# Nanobody mutations against a Pseudomonas peptidase

The target is a peptidase from Pseudomonas, possibly one domain of it.

Target sequence: MSLKKPNQQLRRDLKAIASNLEESCIDLGKLSEKLSDADAIALMGLVGTLYEEADRLVSYADEVKAGQINRNKPE

Starting nanobody, numbered sequentially along the chain: QLQLVESGGGLVQAGGSMRLSCAASRNIRRGYTGWHRQAPGKQRELVAKILVESIHYADSVKGRFTISRDNTKNTVYLQMNSLKVEDTAVYYCAAAVNSRSGLYWGQGTQVTVSS

The two are predicted to dock like this:
């Protein structure tokens, strides 16, 4: 479980971006309460797409943890 | 390419309870999911919906019906209590999962409430 520092930061960054997307989706759900049913349904389709992107970022973070994705920094 | 399959409908006496399930072929727990119904000779109407984490009910079912989602099973439920004859309808599950595909519908399940 001990990753080198650039990979620890990369994993953390990917998870943070995914978390920010998920929090934005929750806020969009609240804002959609003010929309007509048709507009709310359309907006929730976009929310679904954003969740797909968040899931991809988490998957990449898991690959960093597993050593399948690496960030190398020049010394 | 979302498939929705409703189950749990049938015949029930007024005052009774029934639980509908909507199983999805992929993750639906973080977008729009909802239950709609269509009574004979009437237009399809919203019953209950989940907008991410926000839950809303039609006035005609508030306090009697509960929508819920199982975090692990891609399944949405509708618990229907204190059923009335006017709740008789075909109940449809609906979901939106991305911007490309629009709204998906199940085939519906019949709920018949007898007096």
């Amino acid at each position: 479980m001990s990753l080198k520092k650039p990979n620890q930061q990369l994993r953390r960054d990917l998870k943070a971006i995914a978390s920010n997307l998920e929090e934005s989706c929750i806020d969009l759900g609240k804002l959609s309460e003010k929309l007509s049913d048709a507009d709310a349904i359309a907006l929730m389709g976009l929310v679904g797409t954003l969740y797909e992107e968040a899931d991809r970022l988490v998957s990449y973070a898991d690959e960093v943890k597993a050593g399948q994705i690496n960030r190398n920094k020049p010394e | 390419q979302l498939q929705l399959v409703e189950s749990g409908g049938g015949l029930v006496q007024a005052g009774g309870s029934m639980r509908l399930s909507c199983a999805a072929s992929r993750n639906i727990r973080r977008g729009y999911t909802g239950w709609h119904r269509q009574a004979p000779g009437k237009q399809r109407e919203l019953v209950a919906k989940i907008l991410v984490e926000s839950i809303h009910y039609a006035d005609s079912v508030k306090g009697r019906f509960t929508i819920s989602r199982d975090n692990t099973k891609n399944t949405v439920y509708l618990q229907m209590n204190s059923l009335k004859v006017e709740d008789t309808a075909v109940y449809y599950c609906a979901a939106a999962v991305n911007s490309r595909s629009g709204l998906y519908w199940g085939q519906g399940t019949q709920v018949t409430v007898s007096s």

All structures and binding effects here are computed predictions, not measurements.

## Design 1: L51→T

What happens to binding when the binder carries L51→T?

Prediction: Binding probably deteriorates. In CDR2, binder L51 rests against target M44. Threonine is shorter and more polar, so it may cover methionine poorly, though the variant has no reliably modelled pose. The starting nanobody remains the running best.

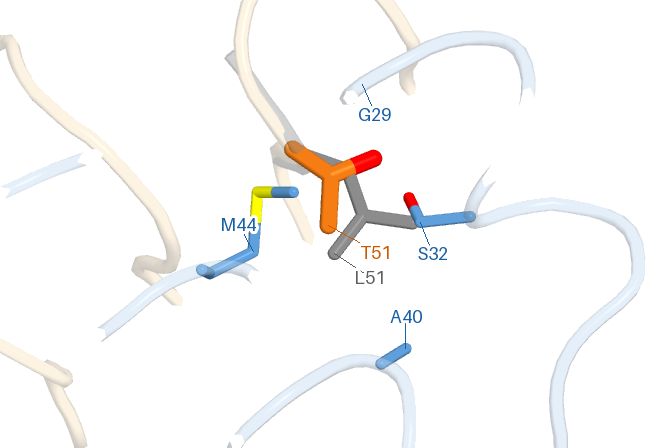
L51→T laid onto the earlier pose, with the old side chain gray, the new one orange and target G29, S32, A40 and M44 blue. Dashes in these pictures mark polar contacts in a single prediction; a bond that most other predictions lack is treated as absent in the text.

## Design 2: S99→N

Is S99→N affinity-enhancing, affinity-reducing or neutral?

Prediction: Neutral. In CDR3, serine and asparagine both hydrogen-bond to target G45 and T49 and touch target L46. Much of this bonding uses the backbone, which may explain the tolerance. Asparagine adds packing against G45, while binder V52 leaves target Y51. The running best keeps serine.

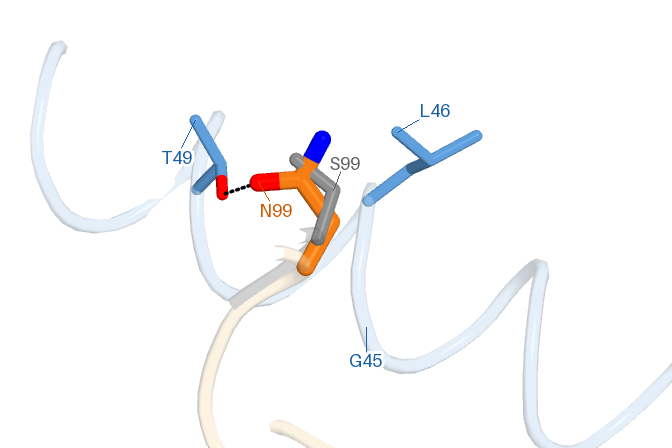
S99→N with target G45, L46 and T49.

## Design 3: L51→R

True or false: the L51→R variant and the running best bind about equally?

Prediction: False; the variant binds worse. A long, charged side chain replaces the leucine against target M44. No dependable pose emerges, but arginine plausibly suits this nonpolar contact poorly. Leucine stays.

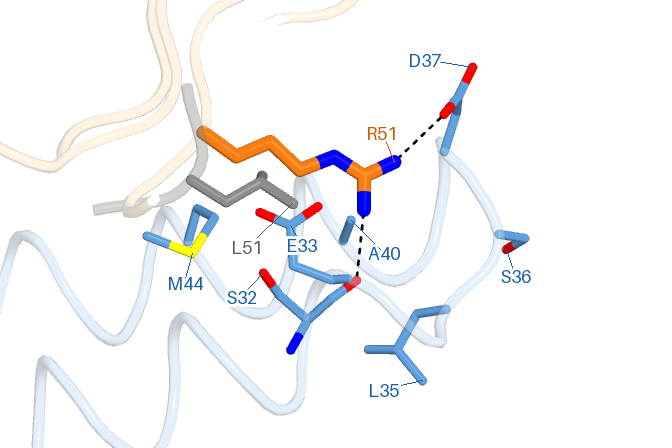
L51→R with target S32, E33, D37, A40 and M44.

## Design 4: L103→P

Is the L103→P variant worth pursuing for binding?

Prediction: Yes, it binds better. Both residues contact target I41 from CDR3. Elsewhere, binder L46 reaches target D37 and binder L51 reaches target G29, while binder V52 loses target C25, G29 and M44. These exchanges do not clearly explain the gain; proline may steady the loop. This becomes the running best.

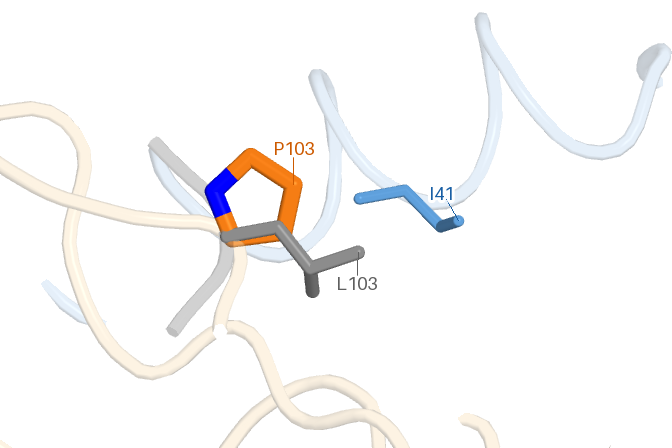
L103→P with target I41.

## Design 5: Y32→F

Could Y32→F weaken the interaction with the target?

Prediction: Yes, it likely does. Binder Y32, in CDR1, lies against target I41 and M44. Phenylalanine keeps the ring, suggesting that the missing hydroxyl matters, although the variant's pose is too uncertain to show how. Tyrosine stays.

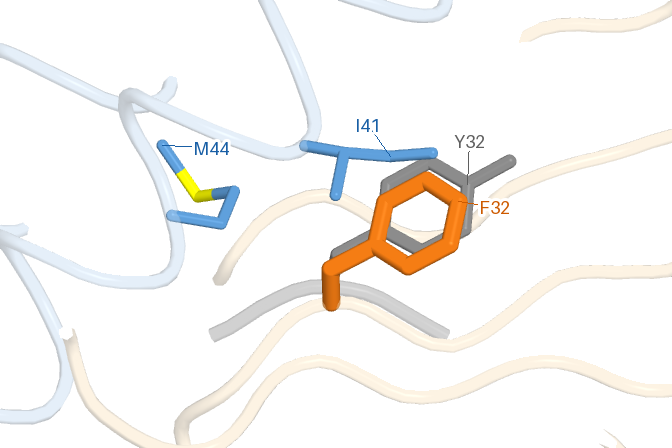
Y32→F with target I41 and M44.

## Design 6: Y32→P

How would you summarise the binding consequence of Y32→P?

Prediction: Greatly reduced binding. Proline removes the aromatic ring that covers target I41 and M44, and it restricts the backbone. Either could account for the loss, and no trustworthy pose distinguishes them. The mutation is dropped.

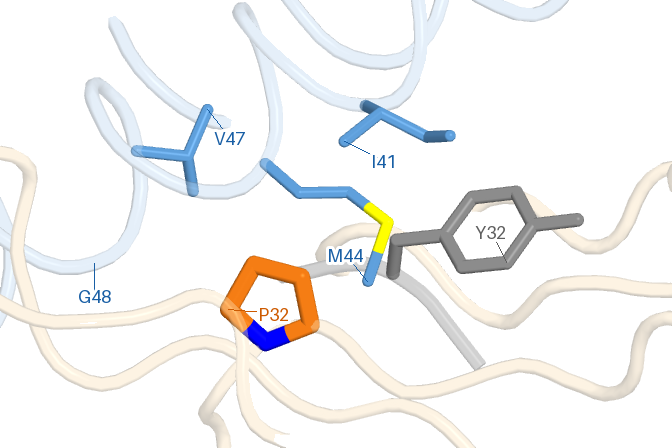
Y32→P with target I41, M44, V47 and G48.

## Design 7: G31→P

What happens to binding when the binder carries G31→P?

Prediction: Binding probably improves greatly. Glycine in CDR1 only grazes target M44, whereas proline nestles against M44, V47, G48 and Y51. Its ring seems to fill a largely nonpolar patch on the helix. Binder R29 takes over the Y51 contact from binder R30, which also loses its salt bridges to target E22 and D55. The running best now carries P31 and P103.

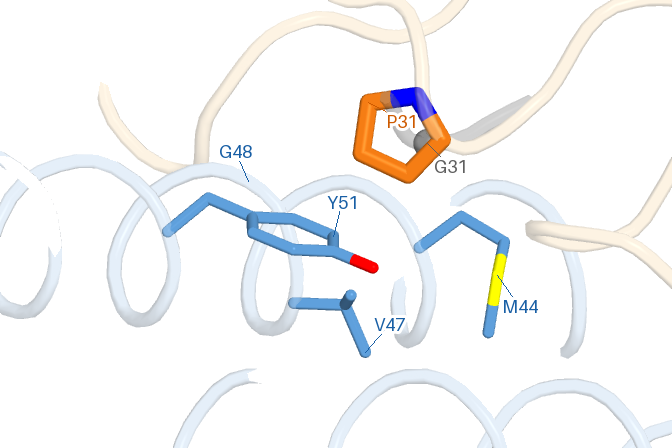
G31→P with target M44, V47, G48 and Y51.

## Design 8: A96→V

Is A96→V affinity-enhancing, affinity-reducing or neutral?

Prediction: Neutral. Alanine in CDR3 touches target M44; valine touches target I41 instead, and binder S99 gains packing against target G45. Trading one nonpolar contact for another apparently brings little, so alanine stays.

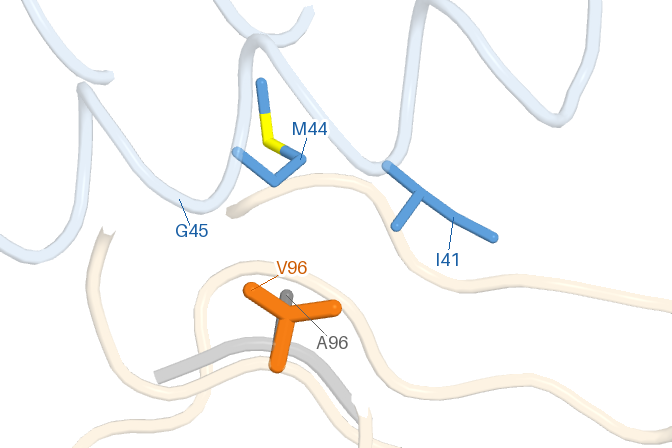
A96→V with target I41, M44 and G45.

## Design 9: P103→G

True or false: the P103→G variant and the running best bind about equally?

Prediction: False; the variant binds far worse. Its placement is uncertain, but glycine offers neither a side chain for target I41 nor proline's rigidity. Since proline also outranks leucine, both packing and loop shape may matter. Proline is retained.

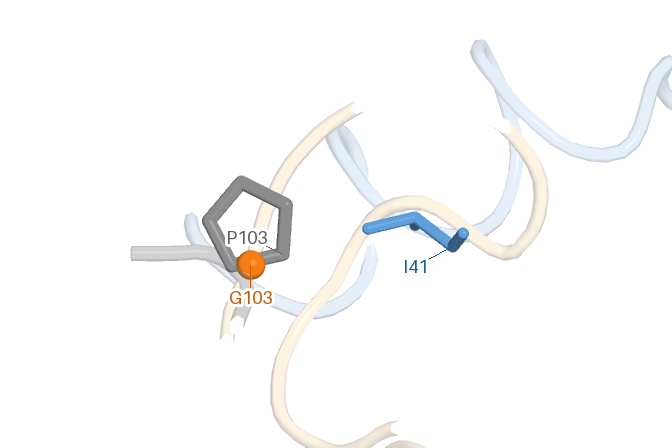
P103→G laid onto the earlier pose, with target I41.

## Design 10: R29→L

Is the R29→L variant worth pursuing for binding?

Prediction: No, it binds much worse. In CDR1, binder R29 leans on target Y51 and forms a salt bridge with target D55. Leucine makes no lasting contact, and binder P31 also loses Y51. This acidic area seems to call for arginine's charge and reach, and arginine stays.

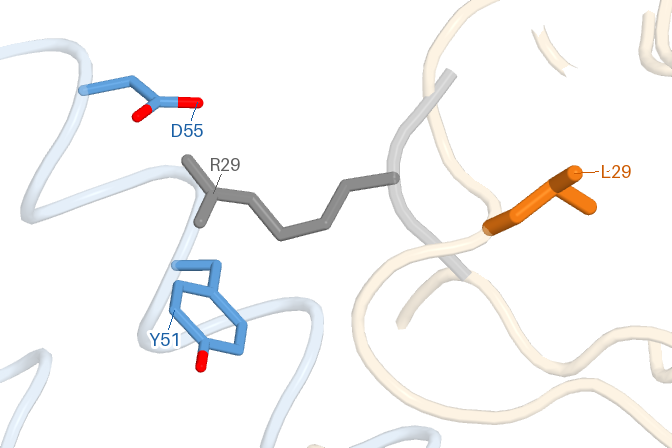
R29→L with target Y51 and D55.

## Design 11: P31→A

Could P31→A weaken the interaction with the target?

Prediction: Yes, probably by a large margin. Alanine sustains none of proline's contacts with target M44, V47, G48 and Y51. Binder R30 replaces R29 at target Y51 and D55, suggesting that proline also organises CDR1. The running best is unchanged.

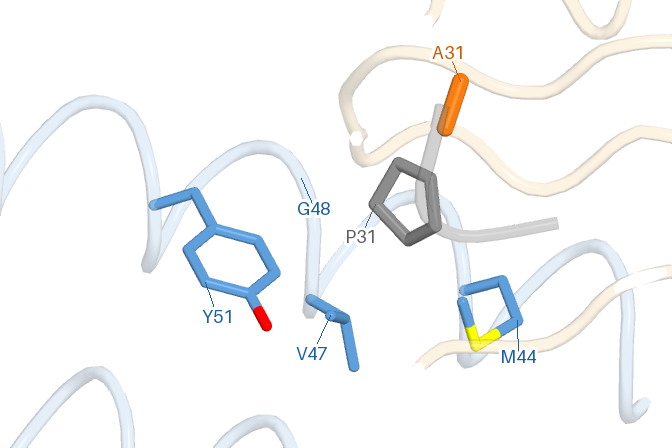
P31→A with target M44, V47, G48 and Y51.

## Design 12: S99→P

How would you summarise the binding consequence of S99→P?

Prediction: Sharply reduced binding. Binder S99 hydrogen-bonds to target G45 and T49. Unlike serine or asparagine, proline has neither a backbone NH nor a polar side chain, so it probably disrupts these bonds, though no reliable pose confirms this. Serine stays.

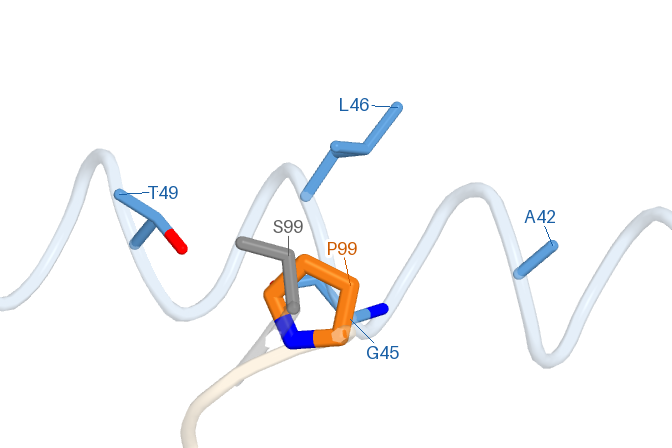
S99→P with target A42, G45, L46 and T49.

## Design 13: H56→V

What happens to binding when the binder carries H56→V?

Prediction: Binding probably improves. Histidine in CDR2 hardly reaches target E33, while valine settles against it, perhaps along the glutamate's nonpolar stem. Binder Y32 and framework residue H36 also gain hydrogen bonds to target D37, so part of the benefit may be indirect. V56 joins the running best.

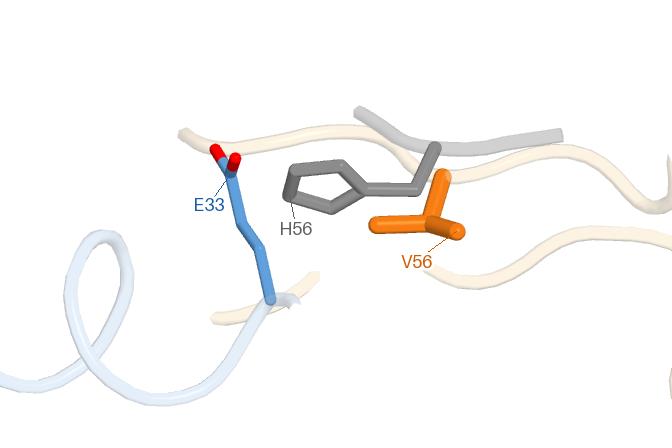
H56→V with target E33.

## Design 14: L51→D

Is L51→D affinity-enhancing, affinity-reducing or neutral?

Prediction: Strongly affinity-reducing. Binder L51 now contacts target G29, E33 and M44; aspartate keeps only M44. Target D37 also loses its hydrogen bonds with binder Y32 and H36 and its salt bridge with binder K49. Charge repulsion may compound the loss of nonpolar surface shared with threonine and arginine. Leucine stays.

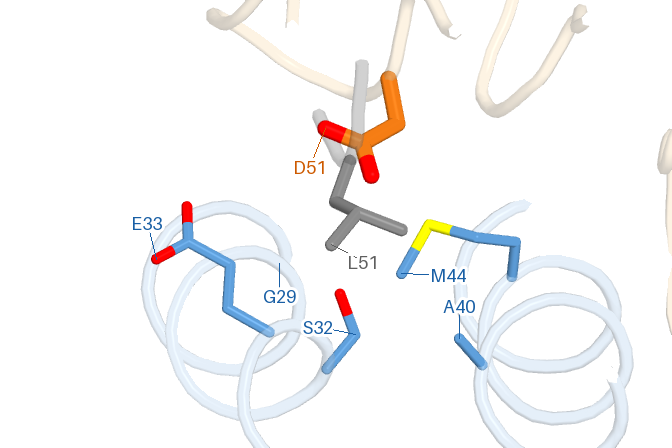
L51→D with target G29, S32, E33, A40 and M44.

## Design 15: P31→V

True or false: the P31→V variant and the running best bind about equally?

Prediction: False; the variant binds worse. Valine has no stable hold on the patch that proline covers. Binder R30 again displaces R29, and binder Y32 loses its bond to target D37. As with alanine, being nonpolar seems insufficient without proline's ring. Proline is kept.

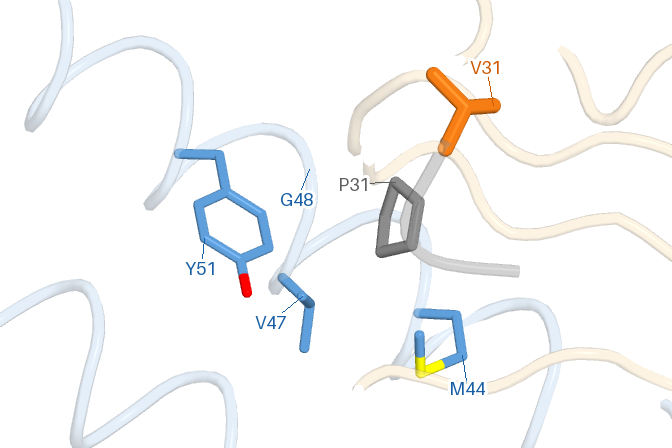
P31→V with target M44, V47, G48 and Y51.

## Design 16: V56→N

Is the V56→N variant worth pursuing for binding?

Prediction: No, it binds worse. Asparagine merely brushes target E33, and binder Y32 and H36 lose their hydrogen bonds to target D37. This resembles histidine, suggesting that compact, nonpolar valine fits better than either polar residue. Valine stays.

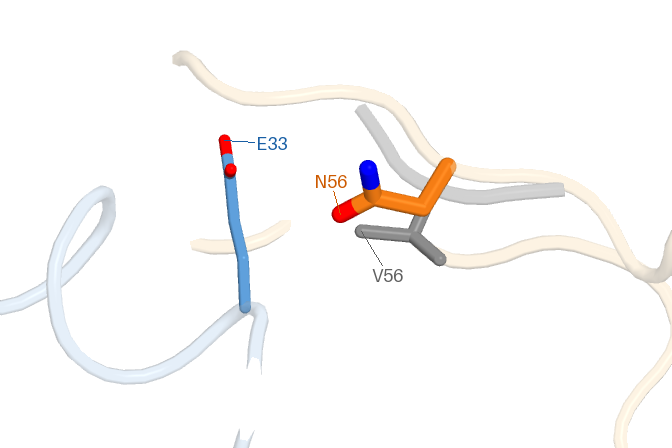
V56→N with target E33.

## G31→P, H56→V and L103→P together

The overall best is design 13, which carries these three mutations. It is predicted to bind far better than the starting nanobody, with a confidently modelled interface.

Final sequence: QLQLVESGGGLVQAGGSMRLSCAASRNIRRPYTGWHRQAPGKQRELVAKILVESIVYADSVKGRFTISRDNTKNTVYLQMNSLKVEDTAVYYCAAAVNSRSGPYWGQGTQVTVSS

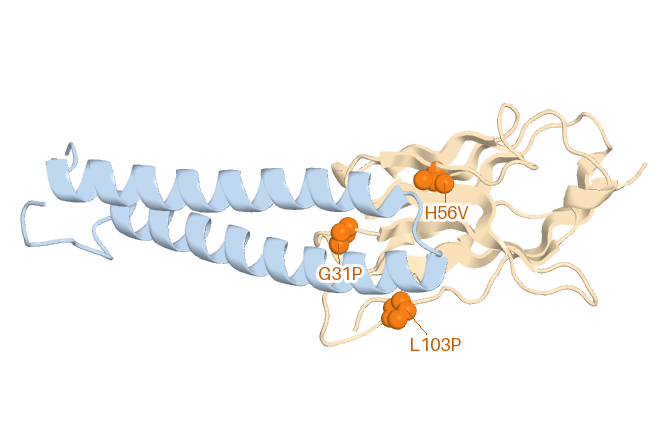
The final complex, with the target pale blue, the binder pale orange and the side chains that differ from the start as orange spheres.

## What this target wants from a binder

The predictions favor nonpolar packing around target I41, M44 and V47, supplied by proline at binder positions 31 and 103, tyrosine at 32 and leucine at 51. They also favor valine at binder position 56, against target E33.

Around this core, the modelled interface pairs acidic target residues with positive charges or hydrogen-bond donors. Binder R29 meets target E22 and D55; binder Y32, H36 and K49 meet target D37; and binder N98 and R100 meet target E52. Binder position 99 accepts serine or asparagine for bonding to target G45 and T49, while position 96 accepts alanine or valine.

In the binder, the predictions argue against polar or charged residues at 51, polar residues at 56, proline at 32 or 99, and giving up the Y32 hydroxyl, the R29 charge or either favored proline.